# Redesigning a minibinder against a phospholipid N-methyltransferase

The target is phosphatidylethanolamine/phosphatidyl-N-methylethanolamine N-methyltransferase from Hyphomicrobiales.

Target sequence: MTELNAFAAQLLRRPRQVSALAPSSPTLCQLMAGQLPRWARRVAEFGPGTGNITREILKLGIDPGELFLYEVNPVFCRMLRDRHPDVTVFYEPAEALAYHGPQQVDAVVSGLPLLSMSAAQQQAILTAAFSRLGPDGVYIQFTYGLFSPLRRSVADSLGLEFTRSPRVWRNLPPAVVYVYRRKRN

Starting minibinder: REVTADEFTKAATYVFAYEMVRDIPPDAPDPHLAEDRREAEAVVEAFEREGEFTYEEALEILRQ

Predicted structure:
């Protein structure tokens, strides 16, 4: 289990090897955006990178004025603003959703590498996200591992449950999508 | 020698599937793990049918 997670992380750290280690495949990006509830109107995206998932969210009909991106890489921020001039791009970490941007979102779509983050980092990000998600809001995350990338202690502390997609083998590494939401009751 | 993008992709996919089959028990009760294992088995079988490289050779490709 941990060996497979380590293997996936190693693949992501090899930019010199081949272009096949490029960002998420179209299939994965479509699956990620497709997890948006049909009623969702306001969306935050964490770690959009070059905007492959961002484009799929917009293709589903989310109003660009209702999409809020949080990105820490200034080159990606410039790319995102050039490609999507009507979308709000915050040059800030994901935690900033708790204090900059919309007071409520219906969904969070995350391209962040949760699997490689500490429990404290995960706690900060997920707490911020769920402080702005309504009771039926969802946090959508992909991972390369076999299990939920969110540490059990973090999920339990926030009262979260999840669903899991089939694996996308046409992605390198092969990836799966998890959707976190508050437990009912 | 320099590993091509195609060789690296094939090796990475094969290693990922091979290790998934090794690490997930055949009687895993979680239906998602069972599905992962079944799909990974199909990938491993396809790679081994072609015989392009062994698991150890794939690991060596990934080290380059």
């Amino acid at each position: 289990m941990t060996e497979l997670n380590a293997f996936a992380a190693q693949l992501l750290r090899r930019p010199r090897q081949v272009s096949a280690l490029a960002p998420s495949s179209p299939t994965l990006c479509q699956l990620m955006a497709g997890q948006l509830p049909r009623w969702a109107r306001r969306v935050a995206e964490f770690g959009p990178g070059t905007g492959n998932i961002t484009r799929e969210i917009l293709k589903l009909g989310i109003d660009p004025g209702e999409l809020f991106l949080y990105e820490v890489n200034p080159v990606f921020c410039r790319m995102l603003r050039d490609r999507h001039p009507d979308v709000t791009v915050f040059y800030e970490p994901a935690e900033a959703l708790a204090y900059h941007g919309p007071q409520q979102v219906d969904a969070v779509v995350s391209g962040l590498p949760l699997l490689s983050m500490s429990a404290a980092q995960q706690q900060a990000i997920l707490t911020a996200a769920f402080s702005r998600l309504g009771p039926d809001g969802v946090y959508i995350q992909f991972t390369y591992g076999l299990f939920s990338p969110l540490r059990r202690s973090v999920a339990d502390s926030l009262g979260l449950e999840f669903t899991r997609s089939p694996r996308v083998w046409r992605n390198l590494p092969p990836a799966v999508v998890y959707v976190y939401r508050r437990k009912r009751n | 020698r320099e590993v091509t993008a195609d060789e690296f992709t094939k090796a990475a996919t094969y290693v990922f599937a091979y290790e998934m089959v090794r690490d997930i028990p055949p009687d895993a009760p979680d239906p998602h793990l069972a599905e992962d294992r079944r799909e990974a088995e199909a990938v491993v079988e396809a790679f081994e049918r072609e015989g392009e490289f062994t698991y150890e050779e794939a690991l060596e490709i990934l080290r380059q």

All structures and binding effects here are computed estimates that await experimental confirmation.

## I24Y

With I24Y, binding would probably be weaker than in the starting design. Ile24 sits in a binder loop and rests against the target's Leu146. With tyrosine there, no reliable bound structure emerges, so a poor fit for the larger ring is only a guess. The starting design remains the current lead.

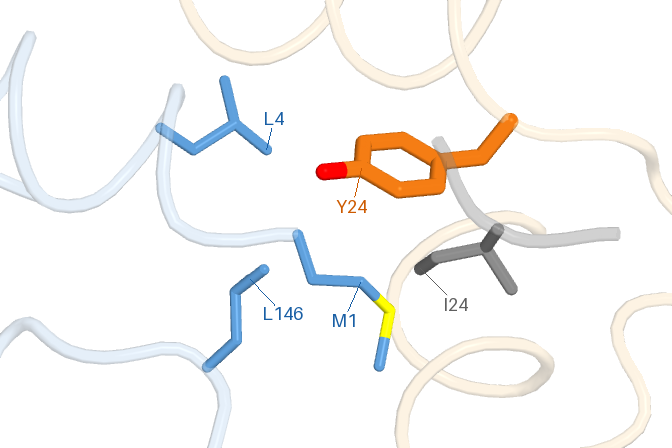
I24Y, with the old side chain in gray, the new one in orange, and target residues Met1, Leu4 and Leu146 in blue. In every panel, a dashed line is a polar contact in that particular model; the text follows the consensus of the predictions, so the two can differ.

## E19K

According to the structural model, E19K greatly increases binding. Glu19, on the binder's first helix, only grazes the target's Leu4. Lysine instead forms a salt bridge with target Glu3 and lies against Phe7. Nearby, binder Met20 gains contact with target Leu4, and binder Asp23 hydrogen-bonds to that leucine's backbone.

Lysine probably suits this spot because it offers a positive tip to the acid and a hydrocarbon stem to the ring. This variant becomes the current lead.

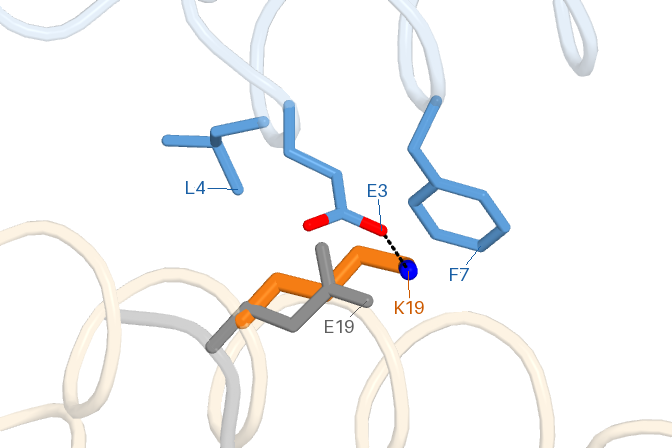
E19K beside target residues Glu3, Leu4 and Phe7.

## F16M/L33I/E39D/L62F

In the F16M/L33I/E39D/L62F variant, predicted recognition of the target is far poorer than in the current lead. The replacements span all three binder helices. In the lead, Phe16 nestles among the target's Leu4, Phe7, Trp169, Pro173 and Pro174, and Leu33 meets target Leu146 and Phe147. Binder Glu39 hydrogen-bonds to target Trp169, while binder Leu62 touches target Phe7 and makes a backbone hydrogen bond to Arg14.

The variant yields no dependable complex, and no single replacement can be blamed. All four are dropped.

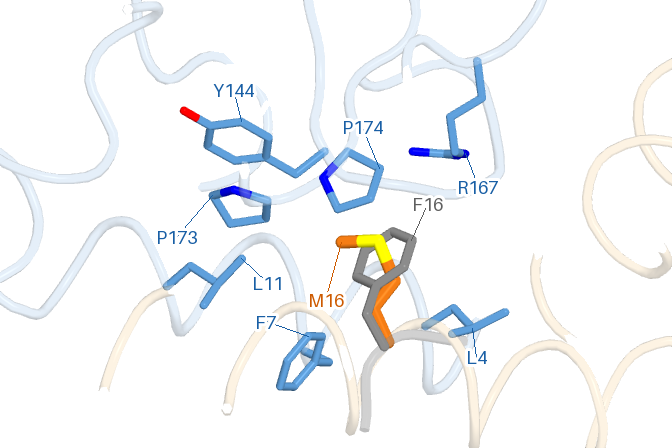
F16M among target residues including Leu4, Phe7, Pro173 and Pro174.

## A40Q

Predicted affinity after A40Q stands far below that of the current lead. Ala40, on the binder's second helix, sits directly against the target's Trp169. The variant cannot be placed on the target with confidence, but a plausible reading is that a space suited to a methyl group cannot take a long, polar side chain. Alanine stays.

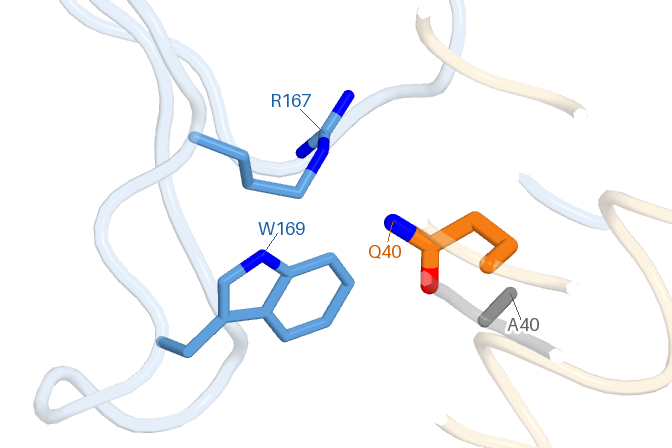
A40Q next to target residues Arg167 and Trp169.

## M20A

For M20A, the computed verdict is an impaired binder. Met20 reaches from the binder's first helix to the target's Leu4, Leu146, Arg167 and Trp169. Alanine retains only Leu4, probably leaving a gap where methionine fills a largely nonpolar space. The replacement is discarded.

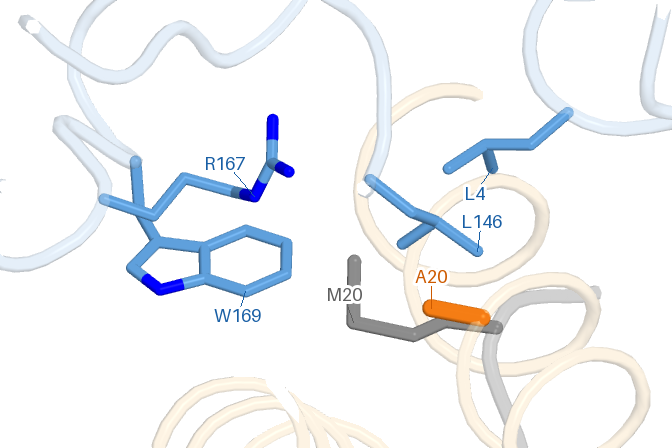
M20A with target residues Leu4, Leu146, Arg167 and Trp169.

## A12G

If A12G were made, binding would probably improve. Ala12, on the binder's first helix, leans on the target's Leu11 and Leu172, whereas glycine only brushes these and Phe7. Binder Ala5 gains contact with target Leu21, while binder Met20 and Asp23 lose their links to target Leu4.

Glycine usually destabilizes a helix, and these contacts do not clearly explain the gain. Removing the methyl group may let the helix settle differently. A12G joins E19K in the current lead.

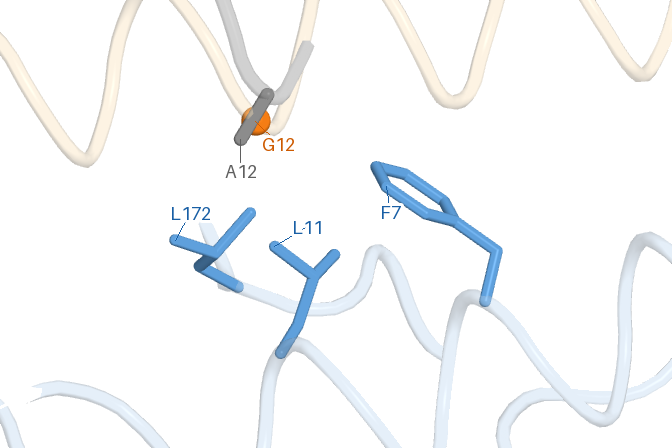
A12G facing target residues Phe7, Leu11 and Leu172.

## M20L

The model indicates that M20L increases binding. Leucine touches the same target residues as methionine does in the current lead: Leu146, Arg167 and Trp169. Further along the helix, binder Ala5 trades target Leu21 for Ser19 and Ala20, and binder Phe8 also reaches Ser19.

Taken with M20A, this suggests that position 20 needs nonpolar bulk, which the less flexible leucine may supply at a lower cost in lost motion. M20L is carried forward.

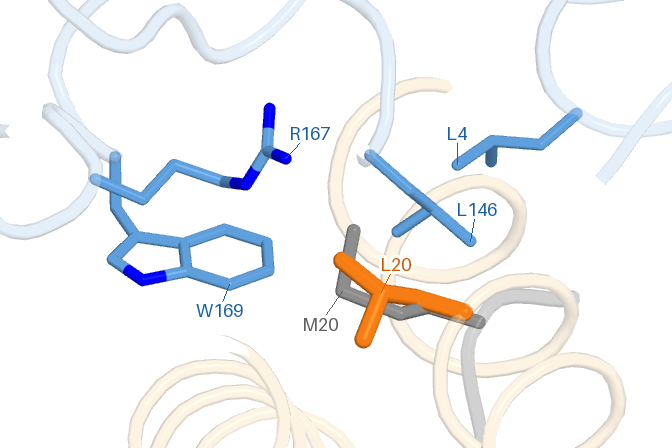
M20L surrounded by target residues Leu4, Leu146, Arg167 and Trp169.

## T9F/E35R/E41L/V43I

In the T9F/E35R/E41L/V43I variant, modelled recognition improves over the current lead. Thr9, on the binder's first helix, hydrogen-bonds to the target's Ser19 and Ala20 backbone and touches Ala20 and Leu21. Phenylalanine instead lies along another target loop, at Arg170, Asn171 and Leu172.

On the binder's second helix, Arg35 settles against target Pro166, which Glu35 hardly reaches. Ile43 keeps valine's contact with target Trp169, and position 41 has no lasting contact either way. Elsewhere, binder Ala5 returns to target Leu21, binder Phe8 swaps target Ser19 for Pro15, and binder Leu62 picks up target Leu11.

Broader packing may explain the gain, though the credit cannot be divided. All four replacements enter the current lead.

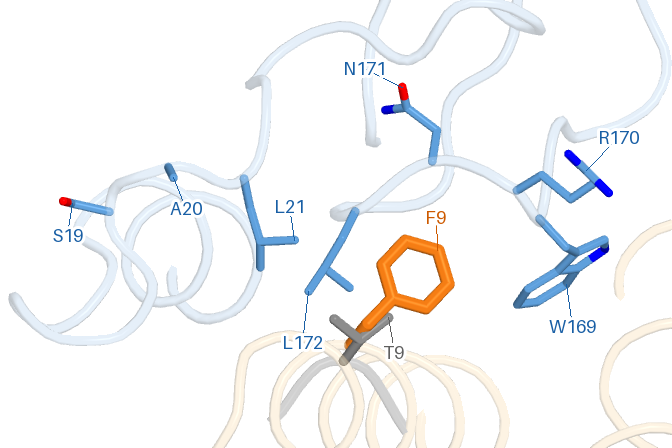
T9F with target residues Ser19 to Leu21 and Trp169 to Leu172.

## A5L/F9W/D36A/E39D

Expected affinity after A5L/F9W/D36A/E39D falls far below that of the current lead. In the lead, binder Ala5 touches target Val18 and Leu21, and binder Phe9 covers the target's Arg170 to Leu172. Binder Asp36 forms salt bridges with target Arg164 and Arg167, and binder Glu39 hydrogen-bonds to target Trp169.

No trustworthy binding arrangement is found for the variant. Alanine cannot form those salt bridges, but crowding at positions 5 and 9 or the shorter acid at 39 could also matter. The set is rejected.

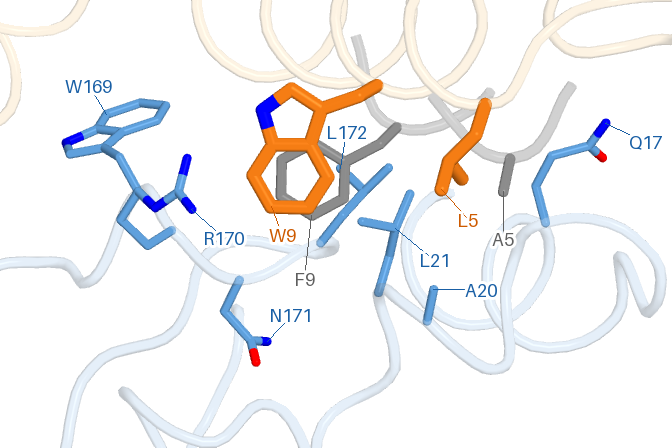
F9W and A5L near target residues including Gln17, Leu21, Arg170 and Leu172.

## R22M

The predicted verdict on R22M is a roughly equivalent binder. Arg22, on the binder's first helix, forms a salt bridge with target Glu3. Methionine makes no stable target contact, and binder Leu20 loses a contact with target Leu4. The bridge seems dispensable, perhaps because binder Lys19 also pairs with Glu3. The current lead keeps arginine.

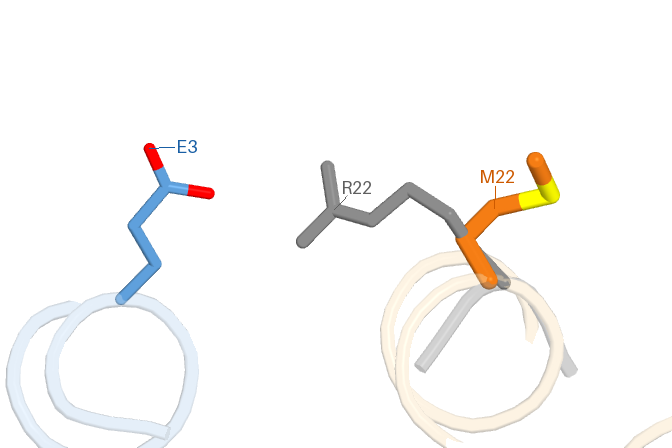
R22M alongside target residue Glu3.

## F16S

If F16S were made, binding would probably be compromised. The binder's Phe16 ring contacts target Leu4, Phe7, Arg167, Trp169, Pro173 and Pro174, and serine keeps only Pro174. The binder also shifts, and its Phe8 loses target Leu11, Pro15 and Val18. The ring at position 16 appears to anchor the first helix, and it stays.

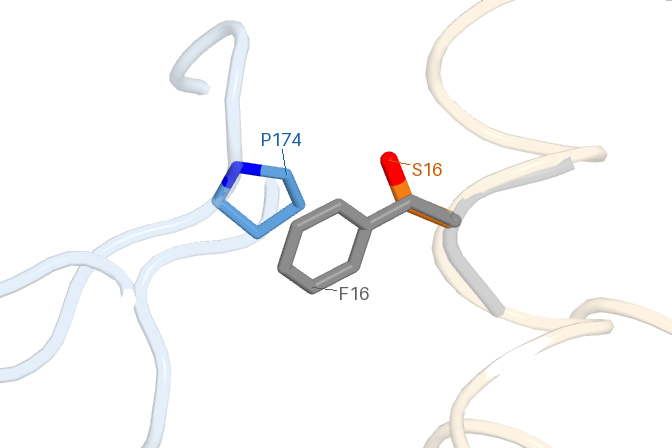
F16S near target Pro174, with the old binder overlaid on the new pose.

## H32N

According to the model, H32N leaves binding essentially unaffected. Histidine and asparagine both rest against target Arg164 from the binder's second helix, suggesting that this contact does not require a ring. The current lead is unchanged.

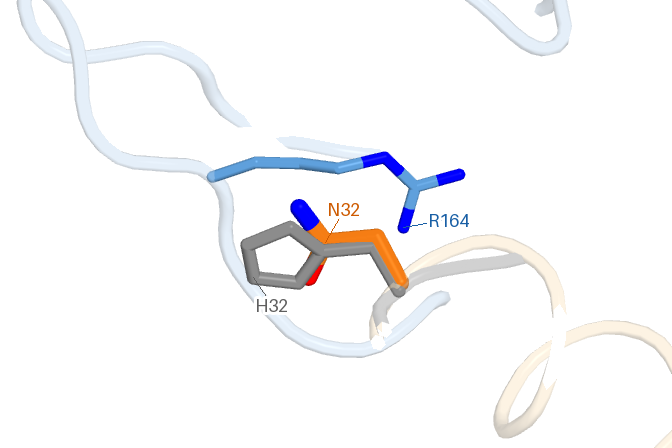
H32N beside target residue Arg164.

## D23E

In the D23E variant, predicted recognition is about equal to that of the current lead. Asp23, on the binder's first helix, just skims the target's Met1 and Leu4. The longer glutamate touches Leu4 and hydrogen-bonds to its backbone, but also brings a negative charge close to target Glu3. Binder Leu62 loses target Leu11 as well. Gains and losses may cancel, and aspartate is retained.

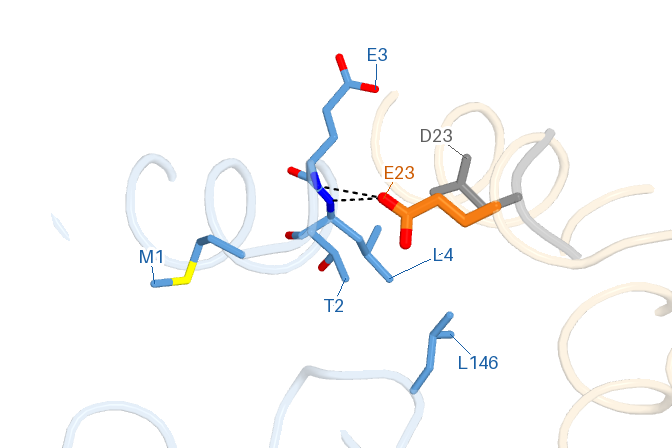
D23E with target residues Met1 to Leu4 and Leu146.

## R63N

Computed affinity after R63N stands about level with that of the current lead. Arg63, on the binder's third helix, has no persistent target contact, while asparagine hydrogen-bonds to target Gln10. That bond may do little more than replace bonds to water. The replacement is not adopted.

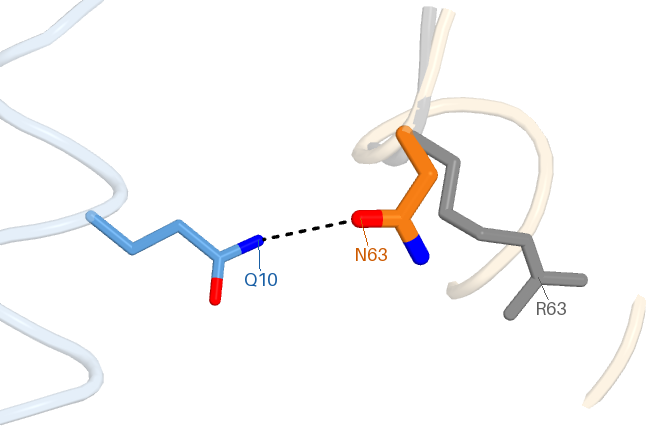
R63N next to target residue Gln10.

## E52K

For E52K, the modelled verdict is a comparable binder. Position 52 lies in a binder loop where neither side chain holds on to the target, which probably explains why reversing the charge matters so little. Glutamate stays.

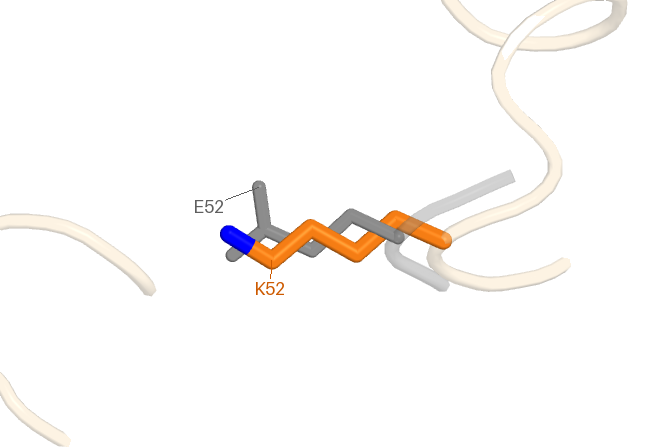
E52K, with no target residue close enough to be drawn.

## The final design: T9F/A12G/E19K/M20L/E35R/E41L/V43I

The best design overall carries these seven replacements. It is predicted to bind far better than the starting design, with a confidently modelled interface.

Final sequence: REVTADEFFKAGTYVFAYKLVRDIPPDAPDPHLARDRREALAIVEAFEREGEFTYEEALEILRQ

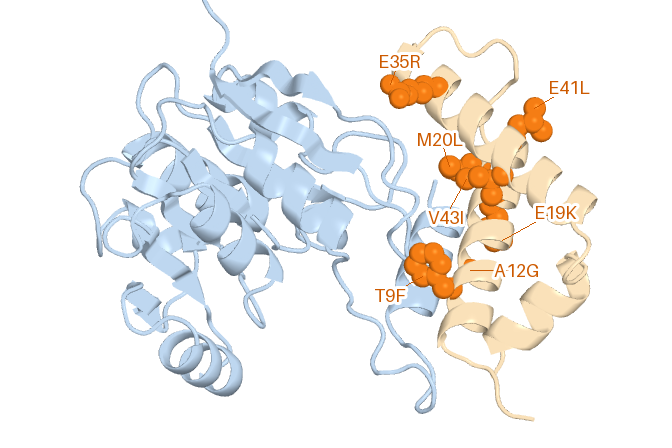
The final complex, with the target in pale blue, the binder in pale orange and the side chains that differ from the start as orange spheres.

## What this target wants from a binder

The predictions favor a nonpolar binder face covering the target's Leu4, Phe7, Leu11, Leu146 and Trp169. At its center, the binder does best with an aromatic ring at position 16, leucine at 20 and a small alanine at 40. Glycine is preferred to alanine at 12, and isoleucine to tyrosine at 24. Binder Phe8, Leu33 and Leu62 extend the packing, while Phe9, Arg35, Leu41 and Ile43 are supported only as a group.

Among charged residues, the clearest predicted gain comes from binder Lys19 opposite target Glu3. Binder Asp36, facing target Arg164 and Arg167, and binder Glu39, facing target Trp169, look worth preserving, although neither is tested alone.

The predictions argue against shrinking binder positions 16 or 20, or putting larger, more polar side chains at 24 or 40. The replacements tried at binder positions 22, 23, 32, 52 and 63 make little difference, even when they add a hydrogen bond.